The target is an AlpA family phage regulatory protein from Alteromonadaceae.

Target sequence: MTDVTILRLPEVLLKSGSKRSTLWQHIKAGLFVPPIKLGGRSSGFIKHEVDAIIAAHAVGMDDKEVKDLVVKLVEKRKESASKLLQELVA

Starting nanobody, numbered sequentially along the chain: EVQLVESGGGLVQPGGSLRLSCAASGRTSSLYMVGWFRQAPGQEREFVALIRWSNGDTDYSDSAKGRFTISRDNAKNTVYLQMNSLKPEDTGVYFCAASDEERPFRTYWGQGTQVTVSS

The predicted pose of the binder on its target:
């Protein structure tokens, strides 16, 4: 049901048009979603969250609107994980 | 649609140089970012270099900075990767990739070209 596609940092840079340093600056500032850990030293980004931020920029959202979107995306990340865990235990 | 075709790979000794080419064809007027990624056996695909199609701004991985140069030729719709001072750890399949400004959720990938650095 939930099919989560993971993007690695290089593909995020390709899609967003951001420089590497700019992306990390945006993550620190709450303007981009933080990566998720995949195990060990591996991390990645959730594709639909990356695409949502790209879409927000495309429609001209300002920094405050983007920060609010990022908060909502991370919140939904936790809700989706909780729902999946409940379904697997049930 | 955009098609990307890489060329210029091969076998080279440590310290040597290679120039990779990526020819873009199809709907190239909307290209956003174009770049090079590489994948060594048993490893994940790794960023090497990117160039913004519209203005030529570049970005490099730490391993590429100072040794590799990405450039473009607008007339030929071609992106190059000049690789100097090659090391065995640069060995891998090099893929050209591009994103589309008009279709921001689409990315395009080439077939890859093998680069082998060994003595």
């Amino acid at each position: 049901m939930t099919d989560v596609t993971i993007l690695r940092l290089p593909e995020v840079l390709l899609k967003s048009g951001s420089k590497r340093s700019t992306l990390w600056q945006h993550i620190k500032a709450g303007l981009f979603v933080p990566p998720i850990k995949l195990g060990g030293r591996s991390s990645g980004f959730i594709k639909h969250e990356v695409d949502a931020i790209i879409a927000a920029h495309a429609v001209g959202m300002d920094d405050k609107e983007v920060k609010d979107l990022v908060v909502k995306l991370v919140e939904k990340r936790k809700e989706s994980a909780s729902k999946l865990l409940q379904e697997l235990v049930a | 649609e955009v098609q990307l075709v890489e060329s210029g790979g091969g076998l080279v000794q440590p310290g040597g140089s290679l120039r990779l080419s990526c020819a873009a064809s199809g709907r190239t007027s909307s290209l956003y970012m174009v770049g090079w990624f590489r994948q060594a056996p048993g490893q994940e695909r790794e960023f090497v270099a990117l160039i913004r199609w519209s203005n030529g701004d570049t970005d490099y991985s730490d391993s590429a900075k100072g040794r590799f140069t990405i450039s473009r030729d607008n007339a030929k719709n071609t992106v190059y990767l000049q690789m100097n001072s090659l090391k065995p750890e640069d060995t891998g399949v090099y893929f050209c990739a591009a994103s589309d400004e008009e279709r921001p959720f689409r990315t395009y990938w080439g077939q890859g070209t093998q680069v082998t650095v060994s003595s």

Structures and outcomes alike are computed rather than measured, with each effect inferred by comparing modelled interfaces.

## D59P and F105I

The starting nanobody is the first template. Its D59, in CDR2, lies against target K19, while its F105, in CDR3, rests on target D51 and makes a backbone hydrogen bond to target K15. Does predicted binding get worse or better with D59P and F105I?

Worse, most likely, so the template stays. The mutant has no reliable modelled position on the target. Proline removes a negative charge near a lysine and constrains the backbone, but either mutation could be responsible.

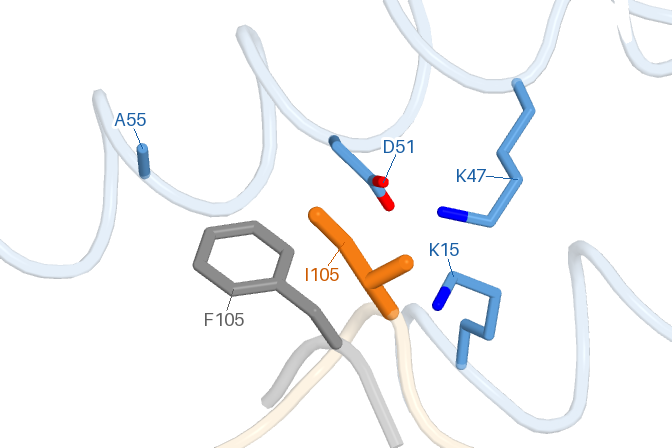
F105I near target K15, D51 and A55, with the old side chain gray, the new one orange and target residues blue. Each close-up shows one of several predicted models, with close polar atoms joined by dashes; the text follows the consensus of the predictions, so the two can differ.

## L50E and F105M

Binder L50, in CDR2, sits against target L13 and L14, and binder F105 against target D51. Are L50E and F105M predicted to be deleterious to binding?

Yes, deleterious, and both are dropped. The model cannot place this mutant with confidence. A charged glutamate is plausibly a poor partner for leucines, though methionine may contribute too.

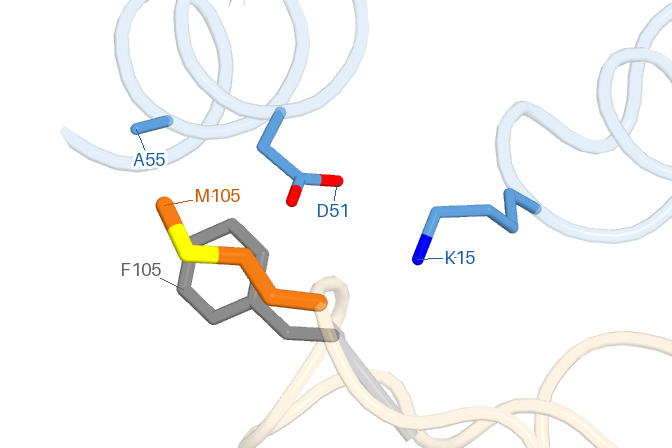
F105M near target K15, D51 and A55.

## Y32Q and D59W

Binder Y32, in CDR1, covers target S16 and G17 and hydrogen-bonds to the S16 backbone. Binder D59 touches target K19. Is the mutant with Y32Q and D59W predicted to bind more strongly?

No, it appears to bind more weakly and is discarded. Its placement is uncertain. Losing the acid near K19 or the ring over G17 might explain this.

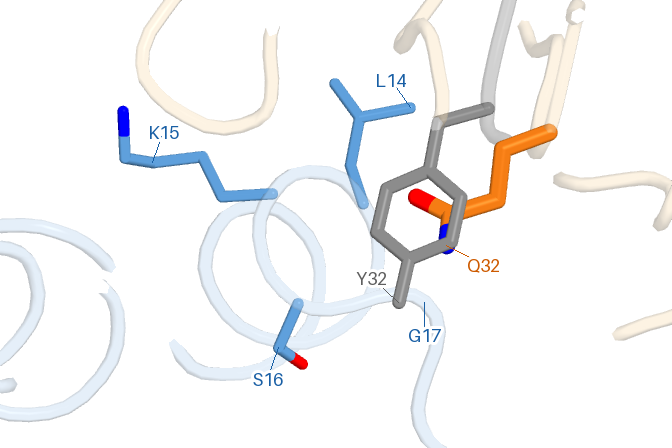
Y32Q beside target L14, K15, S16 and G17.

## Y32L and D59P

The template still has Y32 on target S16 and G17, and D59 on target K19. Is the pairing of Y32L and D59P expected to enhance affinity, reduce it or leave it alone?

It is expected to reduce it, so neither is kept. Again no dependable complex emerges. Every mutant lacking D59 has lost ground, which hints that the aspartate matters, although it never changes alone.

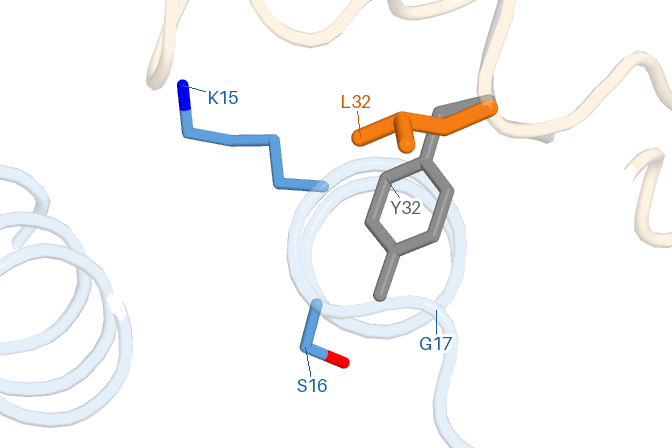
Y32L beside target K15, S16 and G17.

## N55S and F105L

Binder N55, in CDR2, makes no lasting contact with the target, while F105 meets target K15 and D51. Does predicted binding get worse or better with N55S and F105L?

Better, most likely, and this mutant becomes the template. Binder L105 keeps the K15 backbone hydrogen bond and the D51 contact, and also reaches target I54. Leucine may fit this partly hydrophobic helix surface better than a flat ring does. Binder S55 stays off the target, though an indirect contribution is possible.

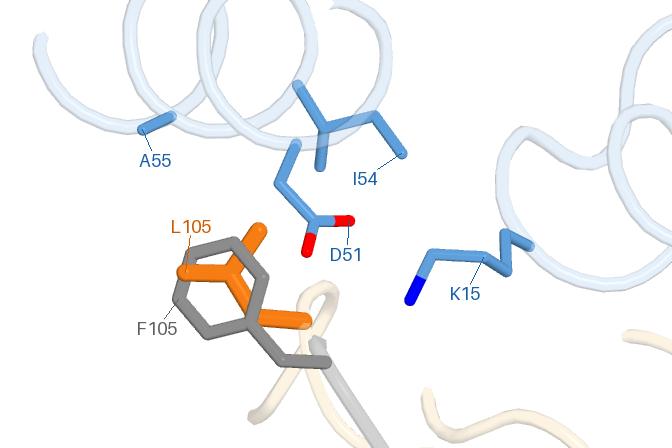
F105L with target K15, D51, I54 and A55.

## L105K and T107V

Binder L105 lies on target D51 and I54 and hydrogen-bonds to K15. Nearby in CDR3, T107 grazes target L14 and K15. Are L105K and T107V deleterious in the model?

Yes, severely, and the template is unchanged. No credible binding arrangement is found. Lysine might seem a match for D51, but it would also bring charge near I54 and K15, and valine removes the threonine's hydroxyl.

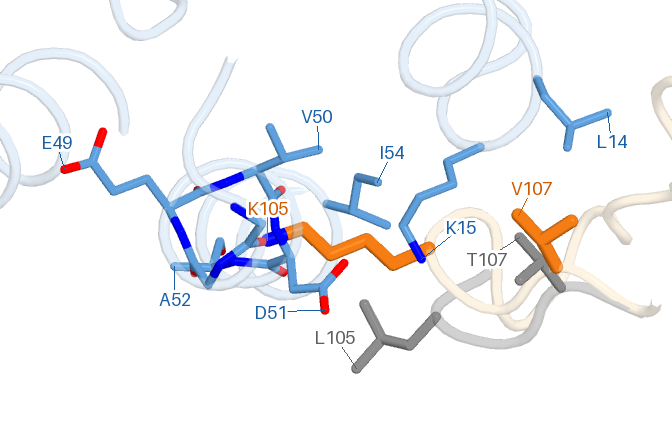
L105K and T107V near target L14, K15, D51 and I54.

## Y32L and R106T

Binder Y32 still rests on target S16 and G17, hydrogen-bonding to the S16 backbone. R106, in CDR3, has no consistent target partner. Is the mutant with Y32L and R106T predicted to bind more strongly?

Yes, much more strongly, and it is the new template. Binder L32 keeps only the G17 contact, T106 stays clear of the target, and binder S99 stops packing against target L14. These contacts do not explain the gain. They do suggest that the tyrosine's hydrogen bond is dispensable, and that the earlier loss with Y32L owed something to D59P or to that template.

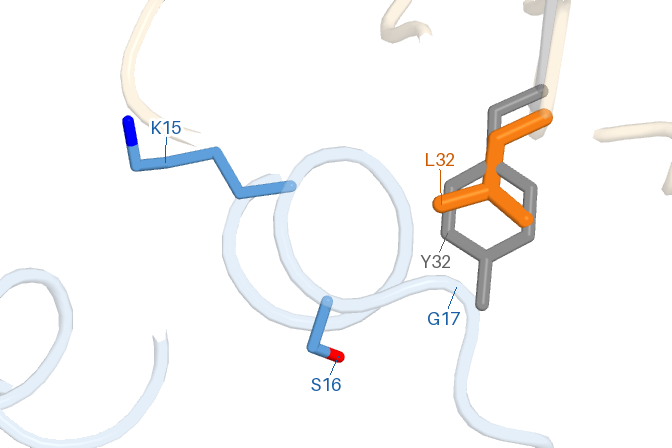
Y32L with target K15, S16 and G17.

## V34I and T107S

Binder V34, in CDR1, only brushes target L14, and T107 lightly touches target L14 and K15. Do V34I and T107S raise, lower or preserve predicted affinity?

They lower it sharply and are dropped. Both new residues make the same faint contacts, and binder S99 regains its packing on L14, so the contacts offer no explanation for the loss.

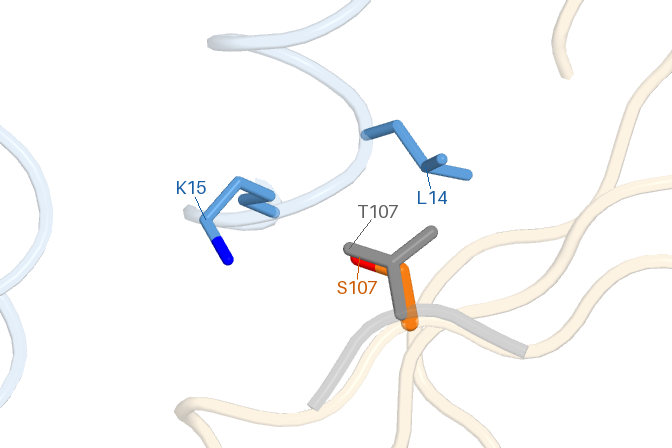
T107S beside target L14 and K15.

## R52Q and L105Y

Binder R52, in CDR2, hydrogen-bonds to the backbone of target G17, and L105 occupies the site by target K15, D51 and I54. Does predicted binding get worse or better with R52Q and L105Y?

Far worse, most likely, so the template stands. The nanobody shifts. Its Y105 lies on target S16, F32, I54 and H57, with a backbone hydrogen bond to S16, while its Q52 merely skims target L13. Binder L32 and M33 find new contacts, but binder D57 loses its salt bridge to target K19. The tyrosine may favor a different site at the expense of CDR2's hold.

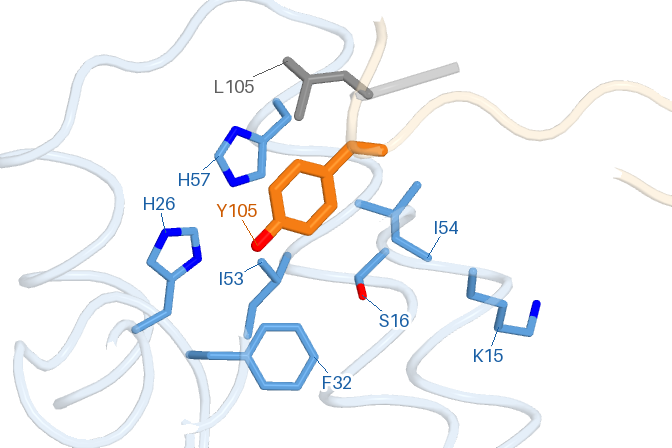
L105Y with target S16, F32, I54 and H57, the old binder laid onto the new pose.

## L32F and L105W

Binder L32 touches target G17, and L105 touches target D51 and I54. Are L32F and L105W predicted to harm binding?

Yes, greatly, and neither is retained. The model settles on no clear complex. Tryptophan may be too bulky for the leucine's site. Size is a less convincing objection at position 32, which earlier held tyrosine.

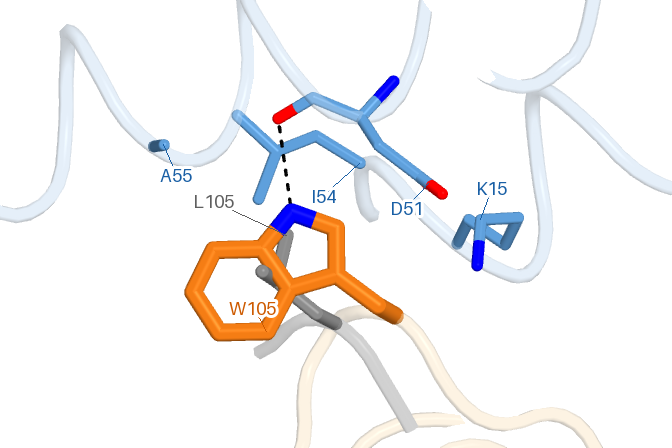
L105W near target K15, D51, I54 and A55.

## E101S and L105Y

Binder E101, in CDR3, has no stable target contact, whereas L105 engages target K15, D51 and I54. Is the mutant with E101S and L105Y predicted to bind more strongly?

No, it appears to bind far more weakly and is set aside. Its position is unresolved. A large loss with a different partner mutation adds to the suspicion against tyrosine at 105.

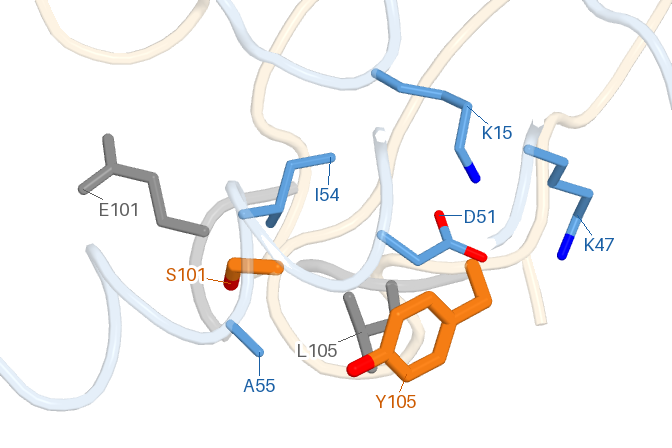
L105Y and E101S near target K15, D51, I54 and A55.

## A97E and P104L

At the base of CDR3, binder A97 just reaches target L14, and further along, P104 leans on target I54. Are A97E and P104L expected to be affinity-enhancing, affinity-reducing or neutral?

Strongly affinity-reducing in the prediction, and both are dropped. No trustworthy placement results. Glutamate could crowd L14 with a charged group, and removing proline could loosen the loop that presents L105.

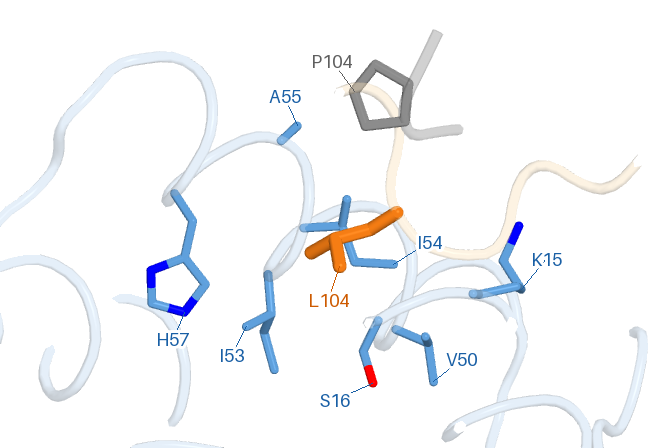
P104L near target I53, I54, A55 and H57.

## G35R and L105F

Binder G35, in CDR1, lies at the edge of contact with target L14, and L105 sits on target D51 and I54. Does predicted binding get worse or better with G35R and L105F?

Much worse, most likely, leaving the template as it is. The mutant cannot be positioned reliably. Since the starting nanobody accommodates F105, the likelier culprit is a long, charged arginine where glycine left room for L14.

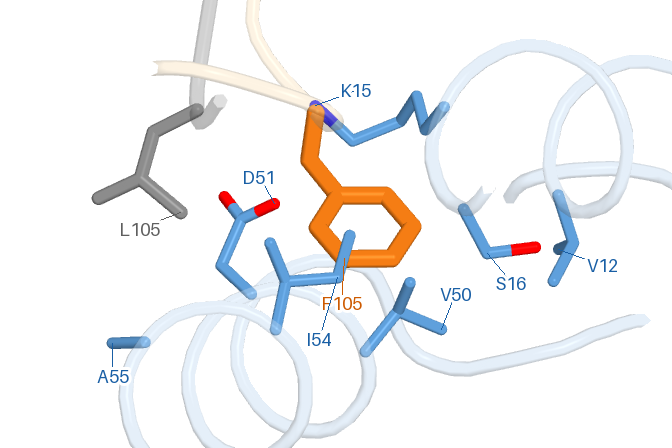
L105F near target K15, D51, I54 and A55.

## L50Q and L105V

Binder L50 presses against target L13 and L14, and L105 against target D51 and I54. Are L50Q and L105V deleterious to modelled binding?

Yes, deleterious, so they are not kept. Binder V105 preserves the leucine's contacts, including the K15 hydrogen bond, but Q50 only grazes target P10, L13 and L14. Binder F37 and S99 pick up contact with L14. As with L50E, a polar residue probably serves this hydrophobic patch poorly, though valine may share the cost.

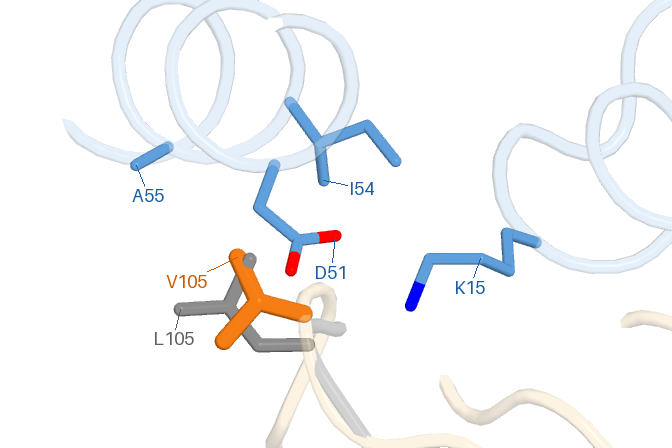
L105V with target K15, D51, I54 and A55.

## R52Q and E102S

Binder R52 hydrogen-bonds to the target G17 backbone, while E102, in CDR3, has no regular partner on the target. Is the mutant with R52Q and E102S predicted to bind more strongly?

Yes, it appears to, and it becomes the template. Binder Q52 keeps the hydrogen bond and adds contact with target K19, while S102 stays off the target. Binder M33, F37 and L50 gain contacts with target L13, L14 and P10 respectively, although binder L32 and P104 loosen from G17 and I54. A neutral amide may suit the neighboring lysine better than arginine does. E102S could also help, and the earlier loss with R52Q now points toward L105Y.

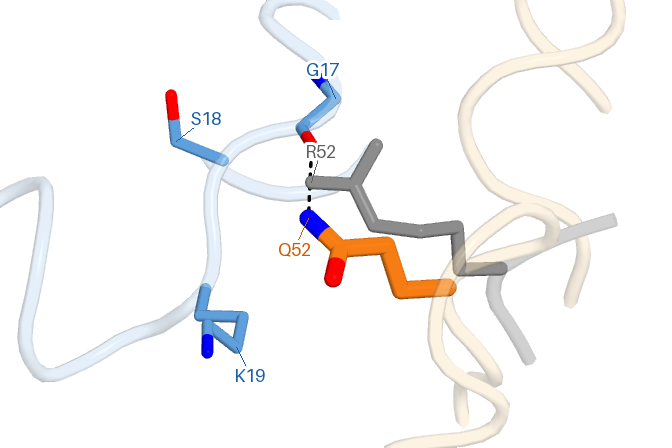
R52Q with target G17, S18 and K19.

## Q52D and L105Y

Binder Q52 engages target G17 and K19, and L105 now lies on target D51, I54 and A55. Do Q52D and L105Y enhance, reduce or preserve predicted affinity?

They reduce it greatly and are discarded. The nanobody shifts again, with its Y105 on target S16, I54 and H57 and hydrogen-bonded to H57. Binder D52 loses the G17 hydrogen bond and hardly reaches K19, and binder D57 loses its K19 salt bridge. The recurring shift implicates tyrosine, though aspartate also lacks glutamine's reach and side-chain hydrogen-bond donor.

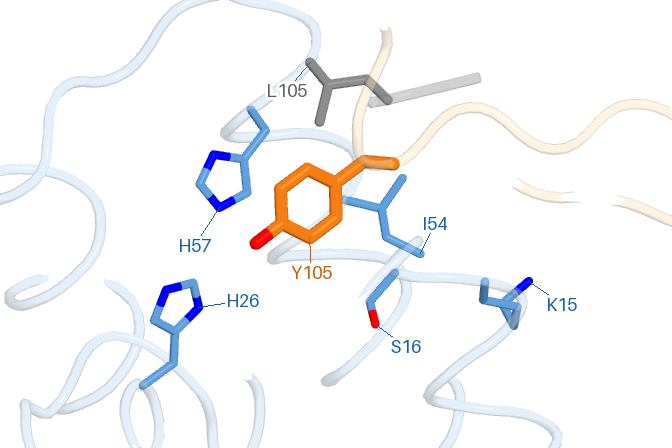
L105Y with target S16, I54 and H57, the old binder laid onto the new pose.

## L32F and M33L

In CDR1, binder L32 now just brushes target S16 and G17, while M33 spans target L13, L14 and G17. Does predicted binding get worse or better with L32F and M33L?

Far worse, most likely, and the template holds. The model gives no convincing arrangement. Branched leucine may not follow this surface as flexible methionine does, but L32F has appeared in a large loss before.

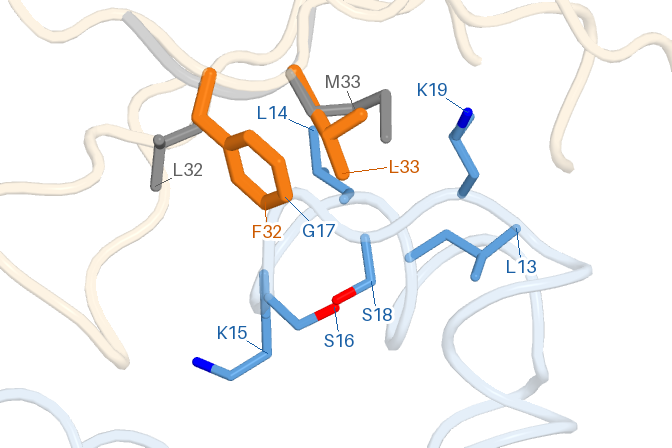
M33L and L32F near target L13, L14, S16 and G17.

## S55D and L105F

Binder S55 has no persistent target contact, and L105 covers target D51, I54 and A55. Are S55D and L105F predicted to be deleterious?

Yes, deleterious, and neither is adopted. Binder F105 keeps those contacts and makes a backbone hydrogen bond to target K15. Binder D55 forms a salt bridge with target K19, but binder D57 loses its own, and binder F37 and A97 ease off target L14. The new salt bridge seems to replace an existing one while the hydrophobic packing suffers.

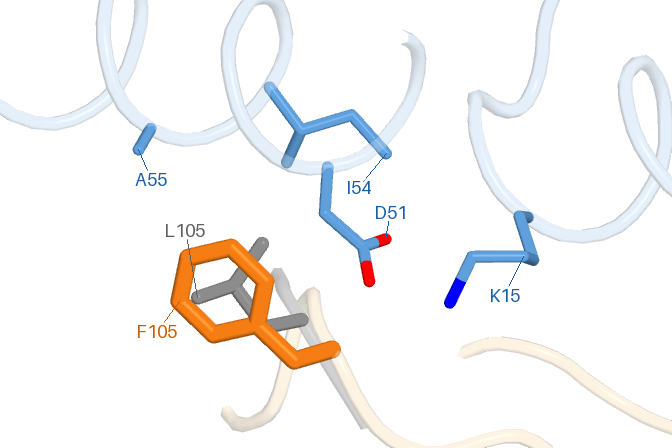
L105F with target K15, D51, I54 and A55.

## The resulting design

The best design carries Y32L, R52Q, N55S, E102S, F105L and R106T. It is predicted to bind far better than the starting nanobody, with moderate confidence in its interface.

Final sequence: EVQLVESGGGLVQPGGSLRLSCAASGRTSSLLMVGWFRQAPGQEREFVALIQWSSGDTDYSDSAKGRFTISRDNAKNTVYLQMNSLKPEDTGVYFCAASDESRPLTTYWGQGTQVTVSS

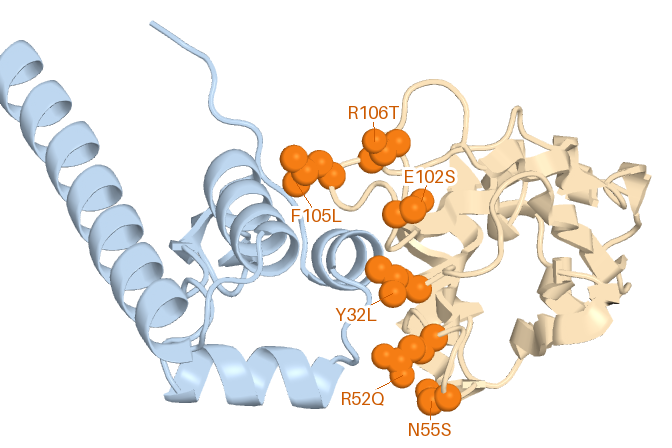
The final complex, with the target pale blue, the binder pale orange and side chains that differ from the start as orange spheres.

What does this target want from a binder? Mutations always came in pairs, so single-residue preferences are inferences. The predictions favor a largely nonpolar cover for the helix bearing target P10, L13 and L14, supplied by binder M33, F37, F47, L50, A97, T107 and W109, with S99 hydrogen-bonding to the L14 backbone. They disfavor polar replacements for L50 and large, charged residues at binder positions 35 and 97.

Along target G17 to R20, they favor a neutral hydrogen-bond donor, Q52, for the G17 backbone, and acids at binder positions 57 and 59 for salt bridges to K19 and R20. An extra acid at binder position 55 brings no evident benefit.

Against target D51, I54 and A55, they favor a medium-sized aliphatic side chain, leucine, at binder position 105. Lysine, tryptophan and tyrosine are the ones to avoid there, with tyrosine tending to accompany a displaced nanobody even when it makes new hydrogen bonds.